# Side-chain swaps in a nanobody against a Hoylesella marshii lipocalin-like protein

The target was a lipocalin-like domain-containing protein from Hoylesella marshii, and the sequence used may represent a single domain of it.

Target sequence: MWHLEHIDTLATGGTCSLAKQRLFWSFQGRLLDLSDKDNNHRHCLARFLHQEDSLKLHSPYEYDREHGDKPLTAPTLLIPYGIGSLQEGFRVESLSSSKLILRSKHLQLRLRKF

The binder was a 121-residue nanobody (VHH), numbered sequentially along its chain rather than by an antibody scheme.

Starting design: QVQLVESGGRLVQTGGSLRLSCAASGDTSRIYIMGWFRQAPGKEREFVAAIQVKRDITYYADSVAGRFTISRDNAKNTVALQMNSLKPEDTAIYYCAAYALKRRGRYEEYWGQGTQVTVSS

Computed backbone of the complex, before any changes:
Amino acid sequence: MWHLEHIDTLATGGTCSLAKQRLFWSFQGRLLDLSDKDNNHRHCLARFLHQEDSLKLHSPYEYDREHGDKPLTAPTLLIPYGIGSLQEGFRVESLSSSKLILRSKHLQLRLRKF
Amino acid sequence: QVQLVESGGRLVQTGGSLRLSCAASGDTSRIYIMGWFRQAPGKEREFVAAIQVKRDITYYADSVAGRFTISRDNAKNTVALQMNSLKPEDTAIYYCAAYALKRRGRYEEYWGQGTQVTVSS
Repeated sequence: MWHLEHIDTLATGGTCSLAKQRLFWSFQGRLLDLSDKDNNHRHCLARFLHQEDSLKLHSPYEYDREHGDKPLTAPTLLIPYGIGSLQEGFRVESLSSSKLILRSKHLQLRLRKF
Repeated sequence: QVQLVESGGRLVQTGGSLRLSCAASGDTSRIYIMGWFRQAPGKEREFVAAIQVKRDITYYADSVAGRFTISRDNAKNTVALQMNSLKPEDTAIYYCAAYALKRRGRYEEYWGQGTQVTVSS
């Protein structure tokens, strides 16, 4: 389980700290679980493929116990987790036992092992 | 409730620029994302751009990245979409959207009436 701690905006050099938020990325088999432990943002899932320095996400859906899972048609529910596309690509800039740094076209995400 | 009012849509030539604006009113304190969608005739509504309101983190569809810029005016609960290097395929009705947090992980979506953008050859 990876705590999303920072989102950096590449074009401006700006940084947003999320260290006080409880937003998590969890890789479980072929699924990425996106959860908010404070229950402010929707629980979402996506399929992922990790190959060398590439992490690709696709087929995201909203987890909904009561009404069944709903495929997403726009990235708006993913945005709090630093994901801006239904088919999102990241370069894995760093991966260690404690840190994960991902770079998309416009953002850098800095995650820490929880 | 939240009301969204778009403005700025018009006819422009290919290669031109246009700025859309969206003003939010009503109970805006819980809005966490504002954004733009568009719908061309015979096509489904598609995502264009969004901003996390209180964090100023921006997101763009691949088709508009590098040409469009979303921004926020903190004082007015207003978001703008600066559209540069316009192409005929950008022709659509542009809708403002807002996403507000509710209790227990729920949210509400609010939509404007839309503003027409037409890009001529």

The target site comprised a helical patch (Thr76, Leu77, Ile79 and Pro80), strand residues including Ile7, Cys16 and Leu107, and a polar loop from Asn39 to Arg42. Initially, the binder's CDR1 lay mainly against the helical patch, CDR2 reached the strands, CDR3 met the polar loop, and framework residues rested beside the helix.

All structures and binding outcomes were predicted by computation, and none was measured. Each trial was compared with the parent sequence, meaning the best design up to that point.

## Trial 1: p.Glu108Asp

This swap shortened an acidic CDR3 side chain that had no persistent contact with the target. When binding was assessed, the variant was predicted to bind more strongly than the starting design, and it became the parent sequence.

Asp108 made no lasting contact either. Binder Arg104 gained a backbone hydrogen bond with target Asn39, while binder Tyr107 left target Arg42, suggesting an indirect effect on how CDR3 settled.

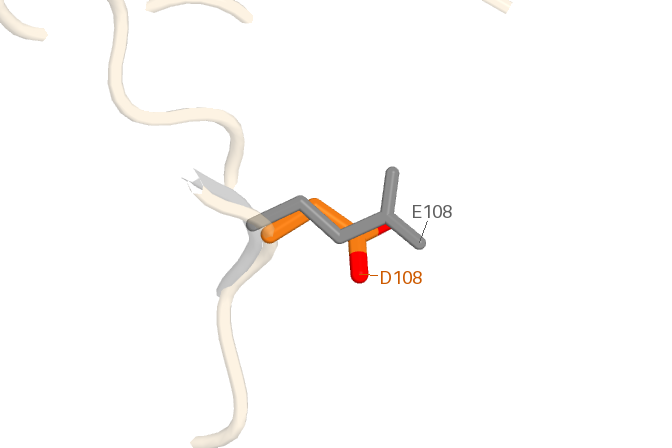
The p.Glu108Asp swap, with the old side chain gray and the new one orange; target residues, blue in these close-ups, are too distant to appear here. Dashes in these pictures mark polar contacts in a single prediction; a bond that most other predictions lack is treated as absent in the text.

## Trial 2: p.Ile57Phe

An aromatic ring replaced Ile57 of CDR2, which lay against target Ile7 and Leu107. Following p.Ile57Phe, predicted binding was sharply reduced, and the swap was dropped.

The complex could not be modelled reliably, so no new contacts could be assigned. The larger ring may have fitted poorly among the neighbors it had in this sequence.

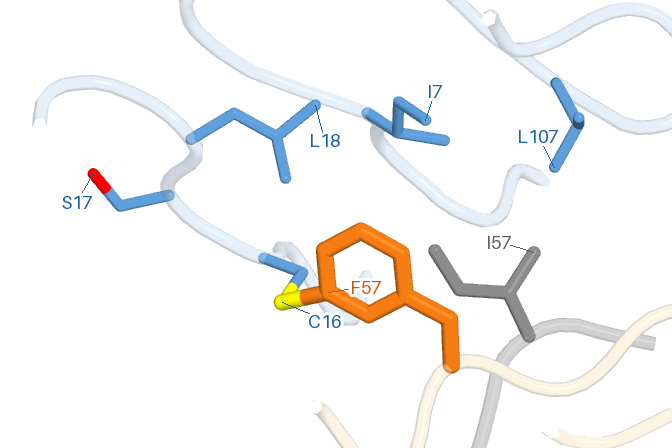
The p.Ile57Phe swap beside target Ile7, Cys16, Ser17, Leu18 and Leu107.

## Trial 3: p.Arg55Pro/p.Leu101Phe

In CDR2, Arg55 touched target Cys16 and Leu18; in CDR3, Leu101 touched target Asn40 and His41. The p.Arg55Pro/p.Leu101Phe form was predicted to grip the target far more tightly, and it became the parent sequence.

Pro55 retained only Cys16, while Phe101 kept both of leucine's partners. The binder moved, bringing framework Phe37 and Phe47 onto target Thr76, although binder Gln52 lost its hydrogen bond to target Ile79. Proline may have stiffened CDR2 and phenylalanine may have covered the histidine better, but their contributions could not be separated.

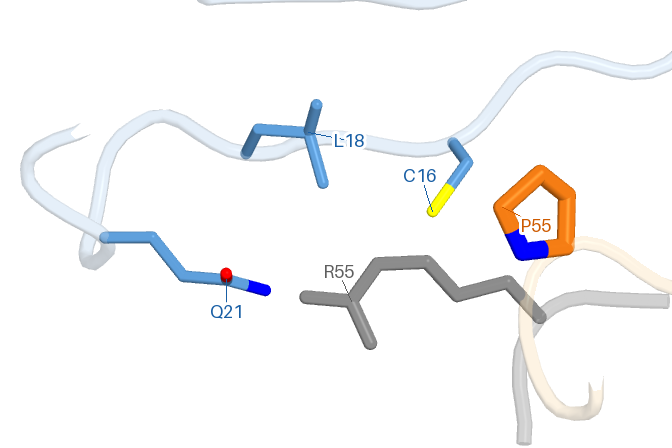
The p.Arg55Pro swap beside target Cys16, Leu18 and Gln21.

## Trial 4: p.Glu109Trp

The binder was changed at Glu109, a CDR3 residue that formed a salt bridge with target Arg42. What followed for predicted binding was severe impairment, and the swap was rejected.

Trp109 lay against target Thr76 in a displaced complex. Binder Tyr99 lost its hydrogen bond to that threonine, and binder Arg106 approached target Arg42. Exchanging a complementary charge for a nearby like charge probably outweighed any packing by the indole.

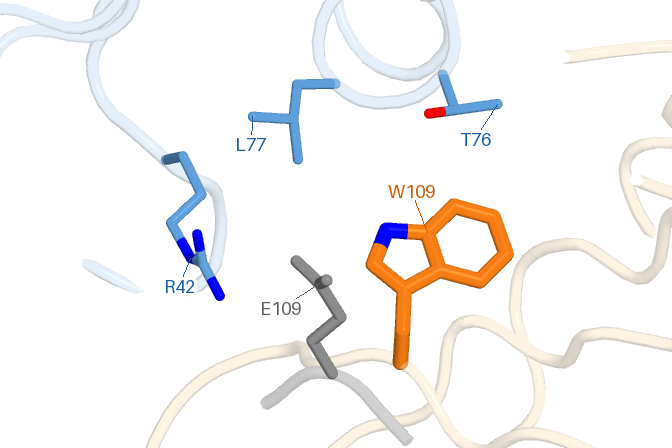
The p.Glu109Trp swap beside target Arg42, Thr76 and Leu77.

## Trial 5: p.Ile57Phe

This CDR2 swap was repeated in the Pro55/Phe101 background, where Ile57 touched only target Leu107. With p.Ile57Phe, the binder was predicted to hold the target less firmly, and the parent sequence stood.

The ring met target Ile7 instead of Leu107, and binder Lys102 lost contact with target Arg42. Phenylalanine apparently traded hydrophobic partners here without improving the fit.

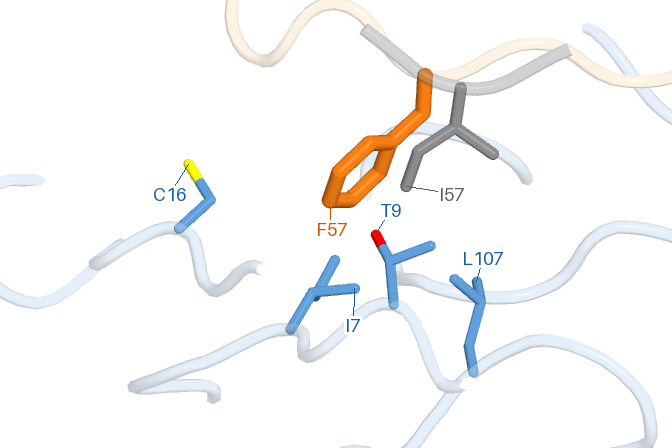
The p.Ile57Phe swap beside target Ile7, Thr9, Cys16 and Leu107.

## Trial 6: p.Tyr59Asp/p.Tyr99Asp/p.Phe101Tyr

Tyr59 of CDR2 covered target Ile79 and Gly84. In CDR3, Tyr99 hydrogen-bonded to target Thr76 and leaned on Leu77, while Phe101 rested against target Asn40 and His41. On assessment, the variant was predicted to bind far less strongly than the parent sequence and was discarded.

No dependable binding arrangement emerged. Placing carboxylates against a largely nonpolar patch was plausibly costly, although no single swap could be blamed.

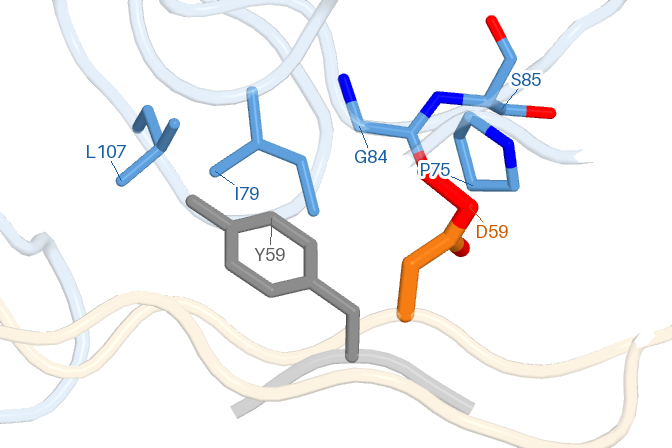
The p.Tyr59Asp swap beside target Pro75, Ile79, Gly84, Ser85 and Leu107.

## Trial 7: p.Arg30Gly

This swap removed a CDR1 side chain that had no regular partner on the target. Following p.Arg30Gly, modelled binding was greatly reduced, so arginine was retained.

Gly30 also stayed clear of the target, but the binder repositioned, separating its Phe101 from target His41 and its Tyr99 from target Leu77. Local contacts did not explain this; glycine may have made CDR1 too flexible.

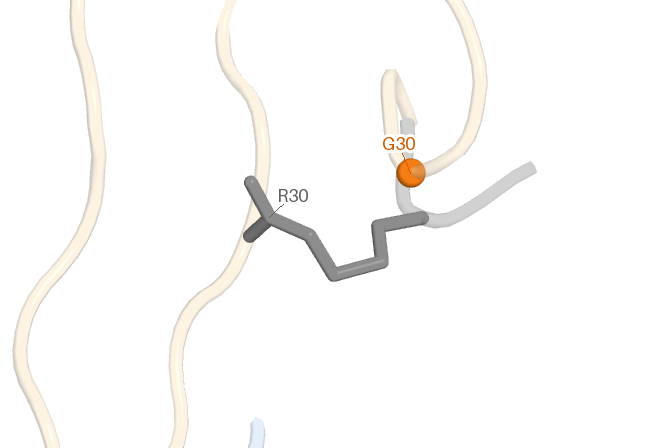
The p.Arg30Gly swap, with no target residue near enough to be drawn.

## Trial 8: p.Thr28Ile/p.Lys54Gln/p.Lys102Leu

Thr28 of CDR1 had no stable target contact, and Lys54 of CDR2 touched target Cys16. Lys102 of CDR3 ran along the target loop from Asn39 to Arg42, hydrogen-bonding to Asn39 and pairing backbones with Asn40. The triple-swap form was predicted to grip much less tightly and was not kept.

Ile28 remained uninvolved, and Gln54 only grazed target Gln21. Leu102 kept the backbone bond and Arg42 contact but lost the Asn39 bond, while binder Arg103 lost its bond to target Asn40. The weakened polar network was a plausible, though not isolated, cause.

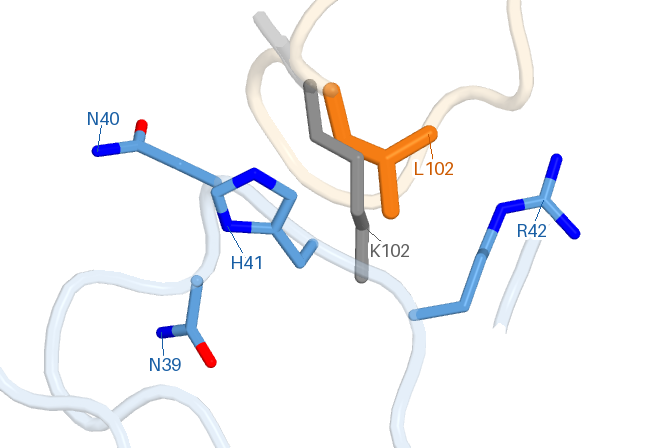
The p.Lys102Leu swap beside target Asn39, Asn40, His41 and Arg42.

## Trial 9: p.Lys102Leu/p.Gly105Thr

The binder was changed at two CDR3 positions: Lys102, which spanned the target's polar loop, and Gly105, which by now made no sustained contact. The predicted consequence for binding was impairment, and neither swap was adopted.

Leu102 preserved only the backbone bond with target Asn40, and Thr105 found no partner. Leucine's inability to form side-chain hydrogen bonds may have mattered, although threonine could also have altered the loop.

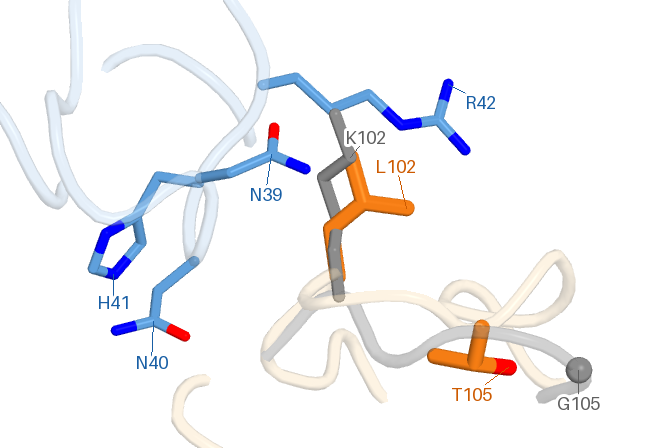
The p.Lys102Leu/p.Gly105Thr swaps with target Asn39, Asn40, His41 and Arg42.

## Trial 10: p.Phe101Tyr

A hydroxyl was added to the CDR3 ring that rested against target Asn40 and His41. With p.Phe101Tyr, the modelled binder held the target far less firmly, so phenylalanine stayed.

Tyr101 kept both contacts, and binder Tyr107 gained a hydrogen bond to the backbone of target His41. However, binder Lys102 lost its hold on target His41 and Arg42 and its bond to Asn39. Accommodating the hydroxyl seemed to disturb the neighboring lysine.

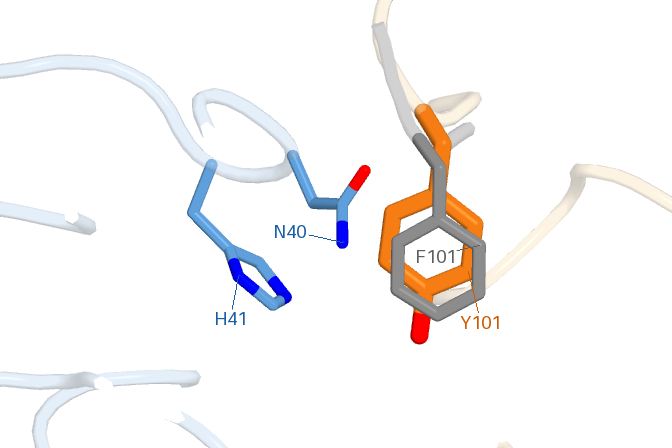
The p.Phe101Tyr swap beside target Asn40 and His41.

## Trial 11: p.Tyr32Leu/p.Tyr99Gly/p.Lys102Thr

Tyr32 of CDR1 bridged target His41 and Pro80. In CDR3, Tyr99 engaged target Thr76 and Leu77, and Lys102 lined the polar loop. Binding was assessed as far weaker than that of the parent sequence in the prediction, and the variant was set aside.

The binder docked differently. Leu32 brushed target Arg42, Gly99 scarcely reached target Thr76, and Thr102 had no lasting contact. Shrinking these side chains together probably removed the support for the earlier orientation.

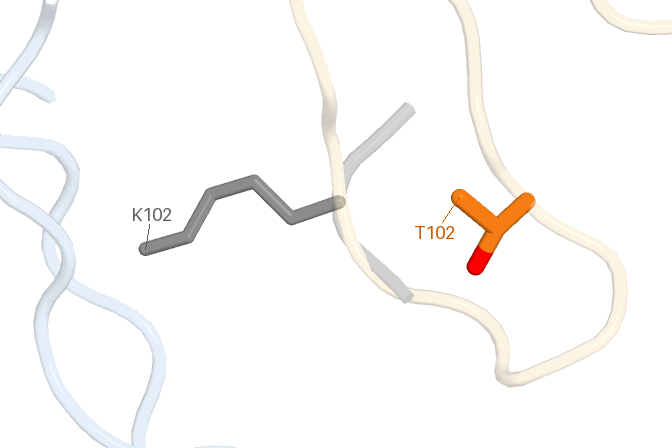
The p.Lys102Thr swap, with the old binder superposed on the new pose and no target residue near enough to be drawn.

## Trial 12: p.Tyr32Phe/p.Pro55Tyr/p.Lys102Leu

Beforehand, binder Tyr32 touched target His41 and Pro80, binder Pro55 touched target Cys16, and binder Lys102 engaged the polar loop. Following these swaps, computed binding was strongly reduced, and the parent sequence was kept.

Phe32 preserved tyrosine's contacts and Tyr55 added target Leu18, but Leu102 disengaged. The binder moved, drawing its framework phenylalanines off target Thr76. This partly reversed the rearrangement of trial 3, consistent with a role for proline, although the lysine's loss confounded that reading.

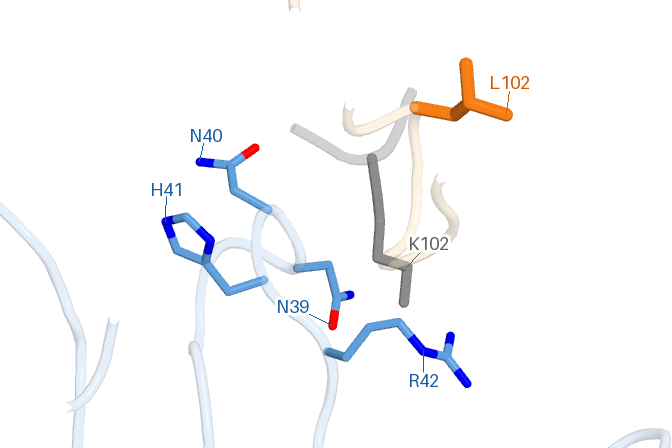
The p.Lys102Leu swap beside target Asn39, Asn40, His41 and Arg42.

## Trial 13: p.Lys102His

Here the only change was to Lys102, the CDR3 residue lying along target Asn39 to Arg42. The p.Lys102His form was predicted to grip the target far less tightly and was rejected.

His102 kept only the backbone bond with target Asn40. Polarity alone thus appeared insufficient: the short, rigid imidazole probably could not reproduce lysine's flexible reach and terminal amine.

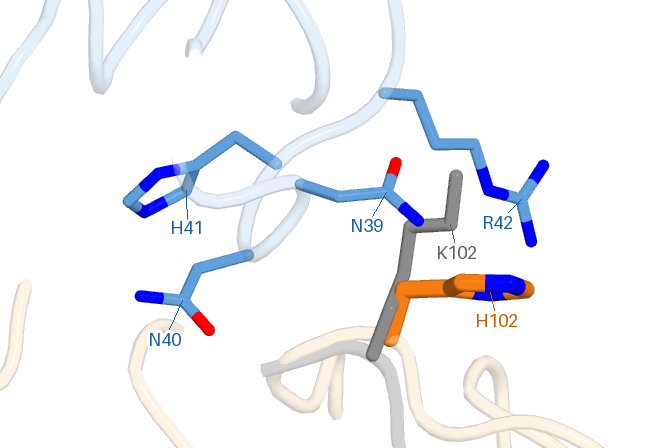
The p.Lys102His swap beside target Asn39, Asn40, His41 and Arg42.

## Trial 14: p.Ile33Val

The binder was changed by trimming a methyl group from Ile33 of CDR1, which sat against target Ile79 and Pro80. No appreciable net effect on binding was predicted, and the parent sequence remained in place.

Val33 kept target Ile79 and exchanged Pro80 for Thr76. Either branched hydrophobic side chain apparently suited the helical patch.

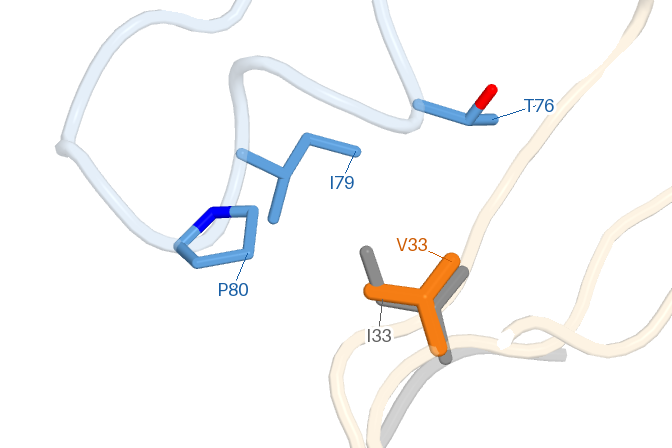
The p.Ile33Val swap beside target Thr76, Ile79 and Pro80.

## Trial 15: p.Ala100His/p.Phe101Ser/p.Lys102Ser

These consecutive CDR3 residues faced the target's polar loop: Ala100 skimmed Asn40, Phe101 covered Asn40 and His41, and Lys102 spanned Asn39 to Arg42. With these swaps, the binder was expected to hold the target much less firmly, and none was retained.

His100 found no stable partner, Ser101 kept only target Asn40, and Ser102 scarcely met the asparagines. Binder Arg103 also lost its bond to target Asn40. The serines were probably too short to cover the loop, though histidine may have contributed.

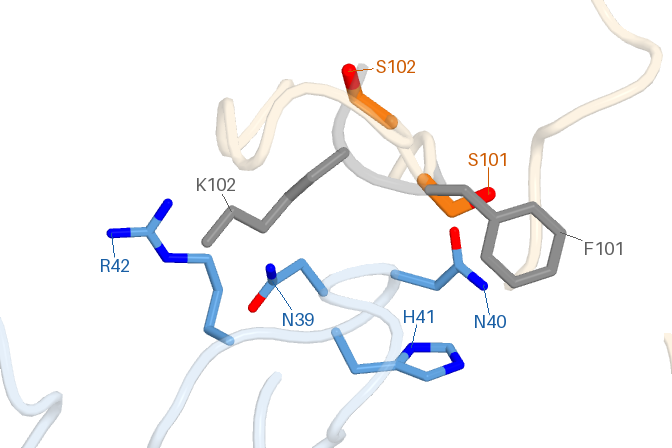
The p.Phe101Ser/p.Lys102Ser swaps beside target Asn39, Asn40, His41 and Arg42.

## Trial 16: p.Ala100Val

This swap enlarged Ala100 of CDR3, which made only glancing contact with target Asn40. When assessed, the variant was predicted to bind far less strongly than the parent sequence and was abandoned.

Its position on the target could not be determined with confidence. So marginal a contact did not explain the loss; a larger side chain may have distorted CDR3 beside Phe101 and Lys102.

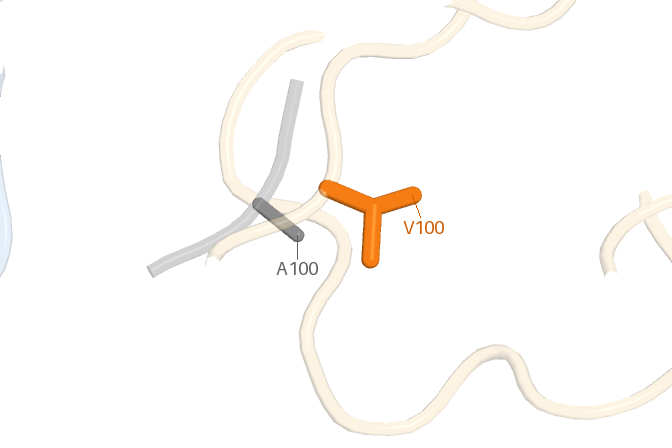
The p.Ala100Val swap, with no target residue near enough to be drawn.

## Trial 17: p.Ile33Val/p.Lys54Gln/p.Ile57Phe

Ile33 of CDR1 touched target Ile79 and Pro80, while in CDR2 Lys54 touched target Cys16 and Ile57 touched target Leu107. Following these swaps, predicted binding was enhanced, and the variant became the parent sequence.

Val33 met target Thr76 and Ile79, Gln54 kept Cys16, and Phe57 spread across target Thr9, His106 and Leu107. Binder Gln52 regained its hydrogen bond to the target Ile79 backbone, and binder Pro55 reached target Ile7. Singly, p.Ile33Val had been roughly neutral and p.Ile57Phe unfavorable, while p.Lys54Gln was never tried alone. The accompanying swaps may have let the ring settle differently, but the gain could be credited only to the combination.

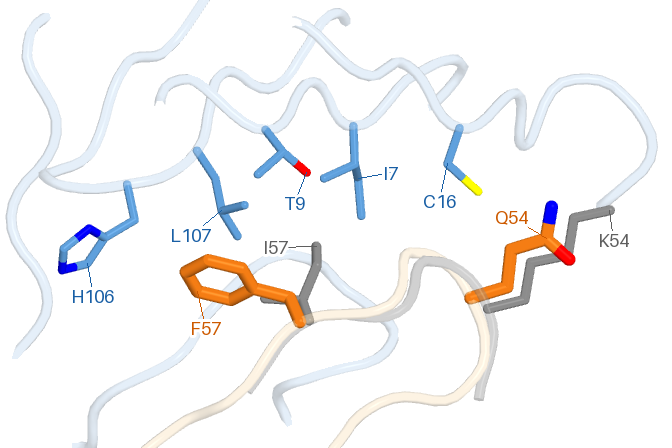
The p.Lys54Gln/p.Ile57Phe swaps beside target Ile7, Thr9, Cys16, His106 and Leu107.

## The resulting design

The best design overall came from trial 17 and carried p.Ile33Val/p.Lys54Gln/p.Arg55Pro/p.Ile57Phe/p.Leu101Phe/p.Glu108Asp. It was predicted to bind far more strongly than the starting design, through a confidently modelled interface.

Final design: QVQLVESGGRLVQTGGSLRLSCAASGDTSRIYVMGWFRQAPGKEREFVAAIQVQPDFTYYADSVAGRFTISRDNAKNTVALQMNSLKPEDTAIYYCAAYAFKRRGRYDEYWGQGTQVTVSS

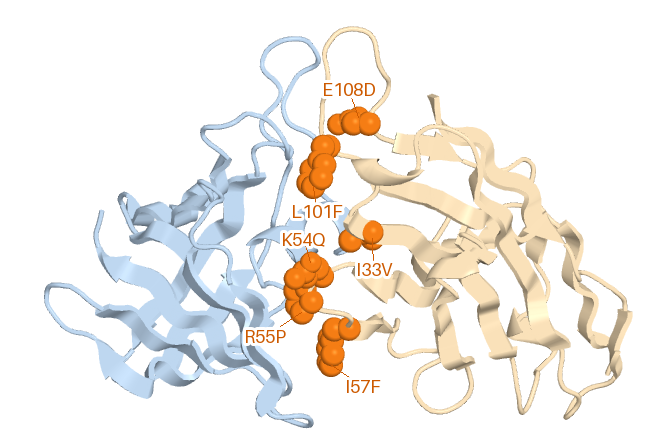
The whole final complex, with the target pale blue, the binder pale orange and side chains differing from the start shown as orange spheres.

## What the predictions favored

At the target's polar loop, the predictions favored an unhydroxylated ring at binder position 101 and a long, flexible lysine at 102, preceded by a small alanine at 100. Every variant lacking Lys102 fared worse, although only histidine was tested alone. Target Arg42 appeared to want acidic partners, and in the final model it formed salt bridges with binder Asp108 and Glu109.

On and around the target's helical patch, the favored designs presented aromatic side chains at binder positions 32, 37, 47, 59 and 99, with isoleucine or valine at 33. These rings were never varied singly, so their individual importance remained uncertain. Against the target strands, the preferred CDR2 combined Gln54, Pro55 and Phe57, with the phenylalanine favored only alongside Val33 and Gln54.

The changes to avoid, according to the predictions, were losing the charge opposite target Arg42, shortening the residues along the polar loop, and replacing the helix-facing tyrosines with acidic or tiny residues. Glycine at binder position 30 and valine at 100 were also strongly disfavored, showing that positions with little or no target contact were not necessarily free to vary.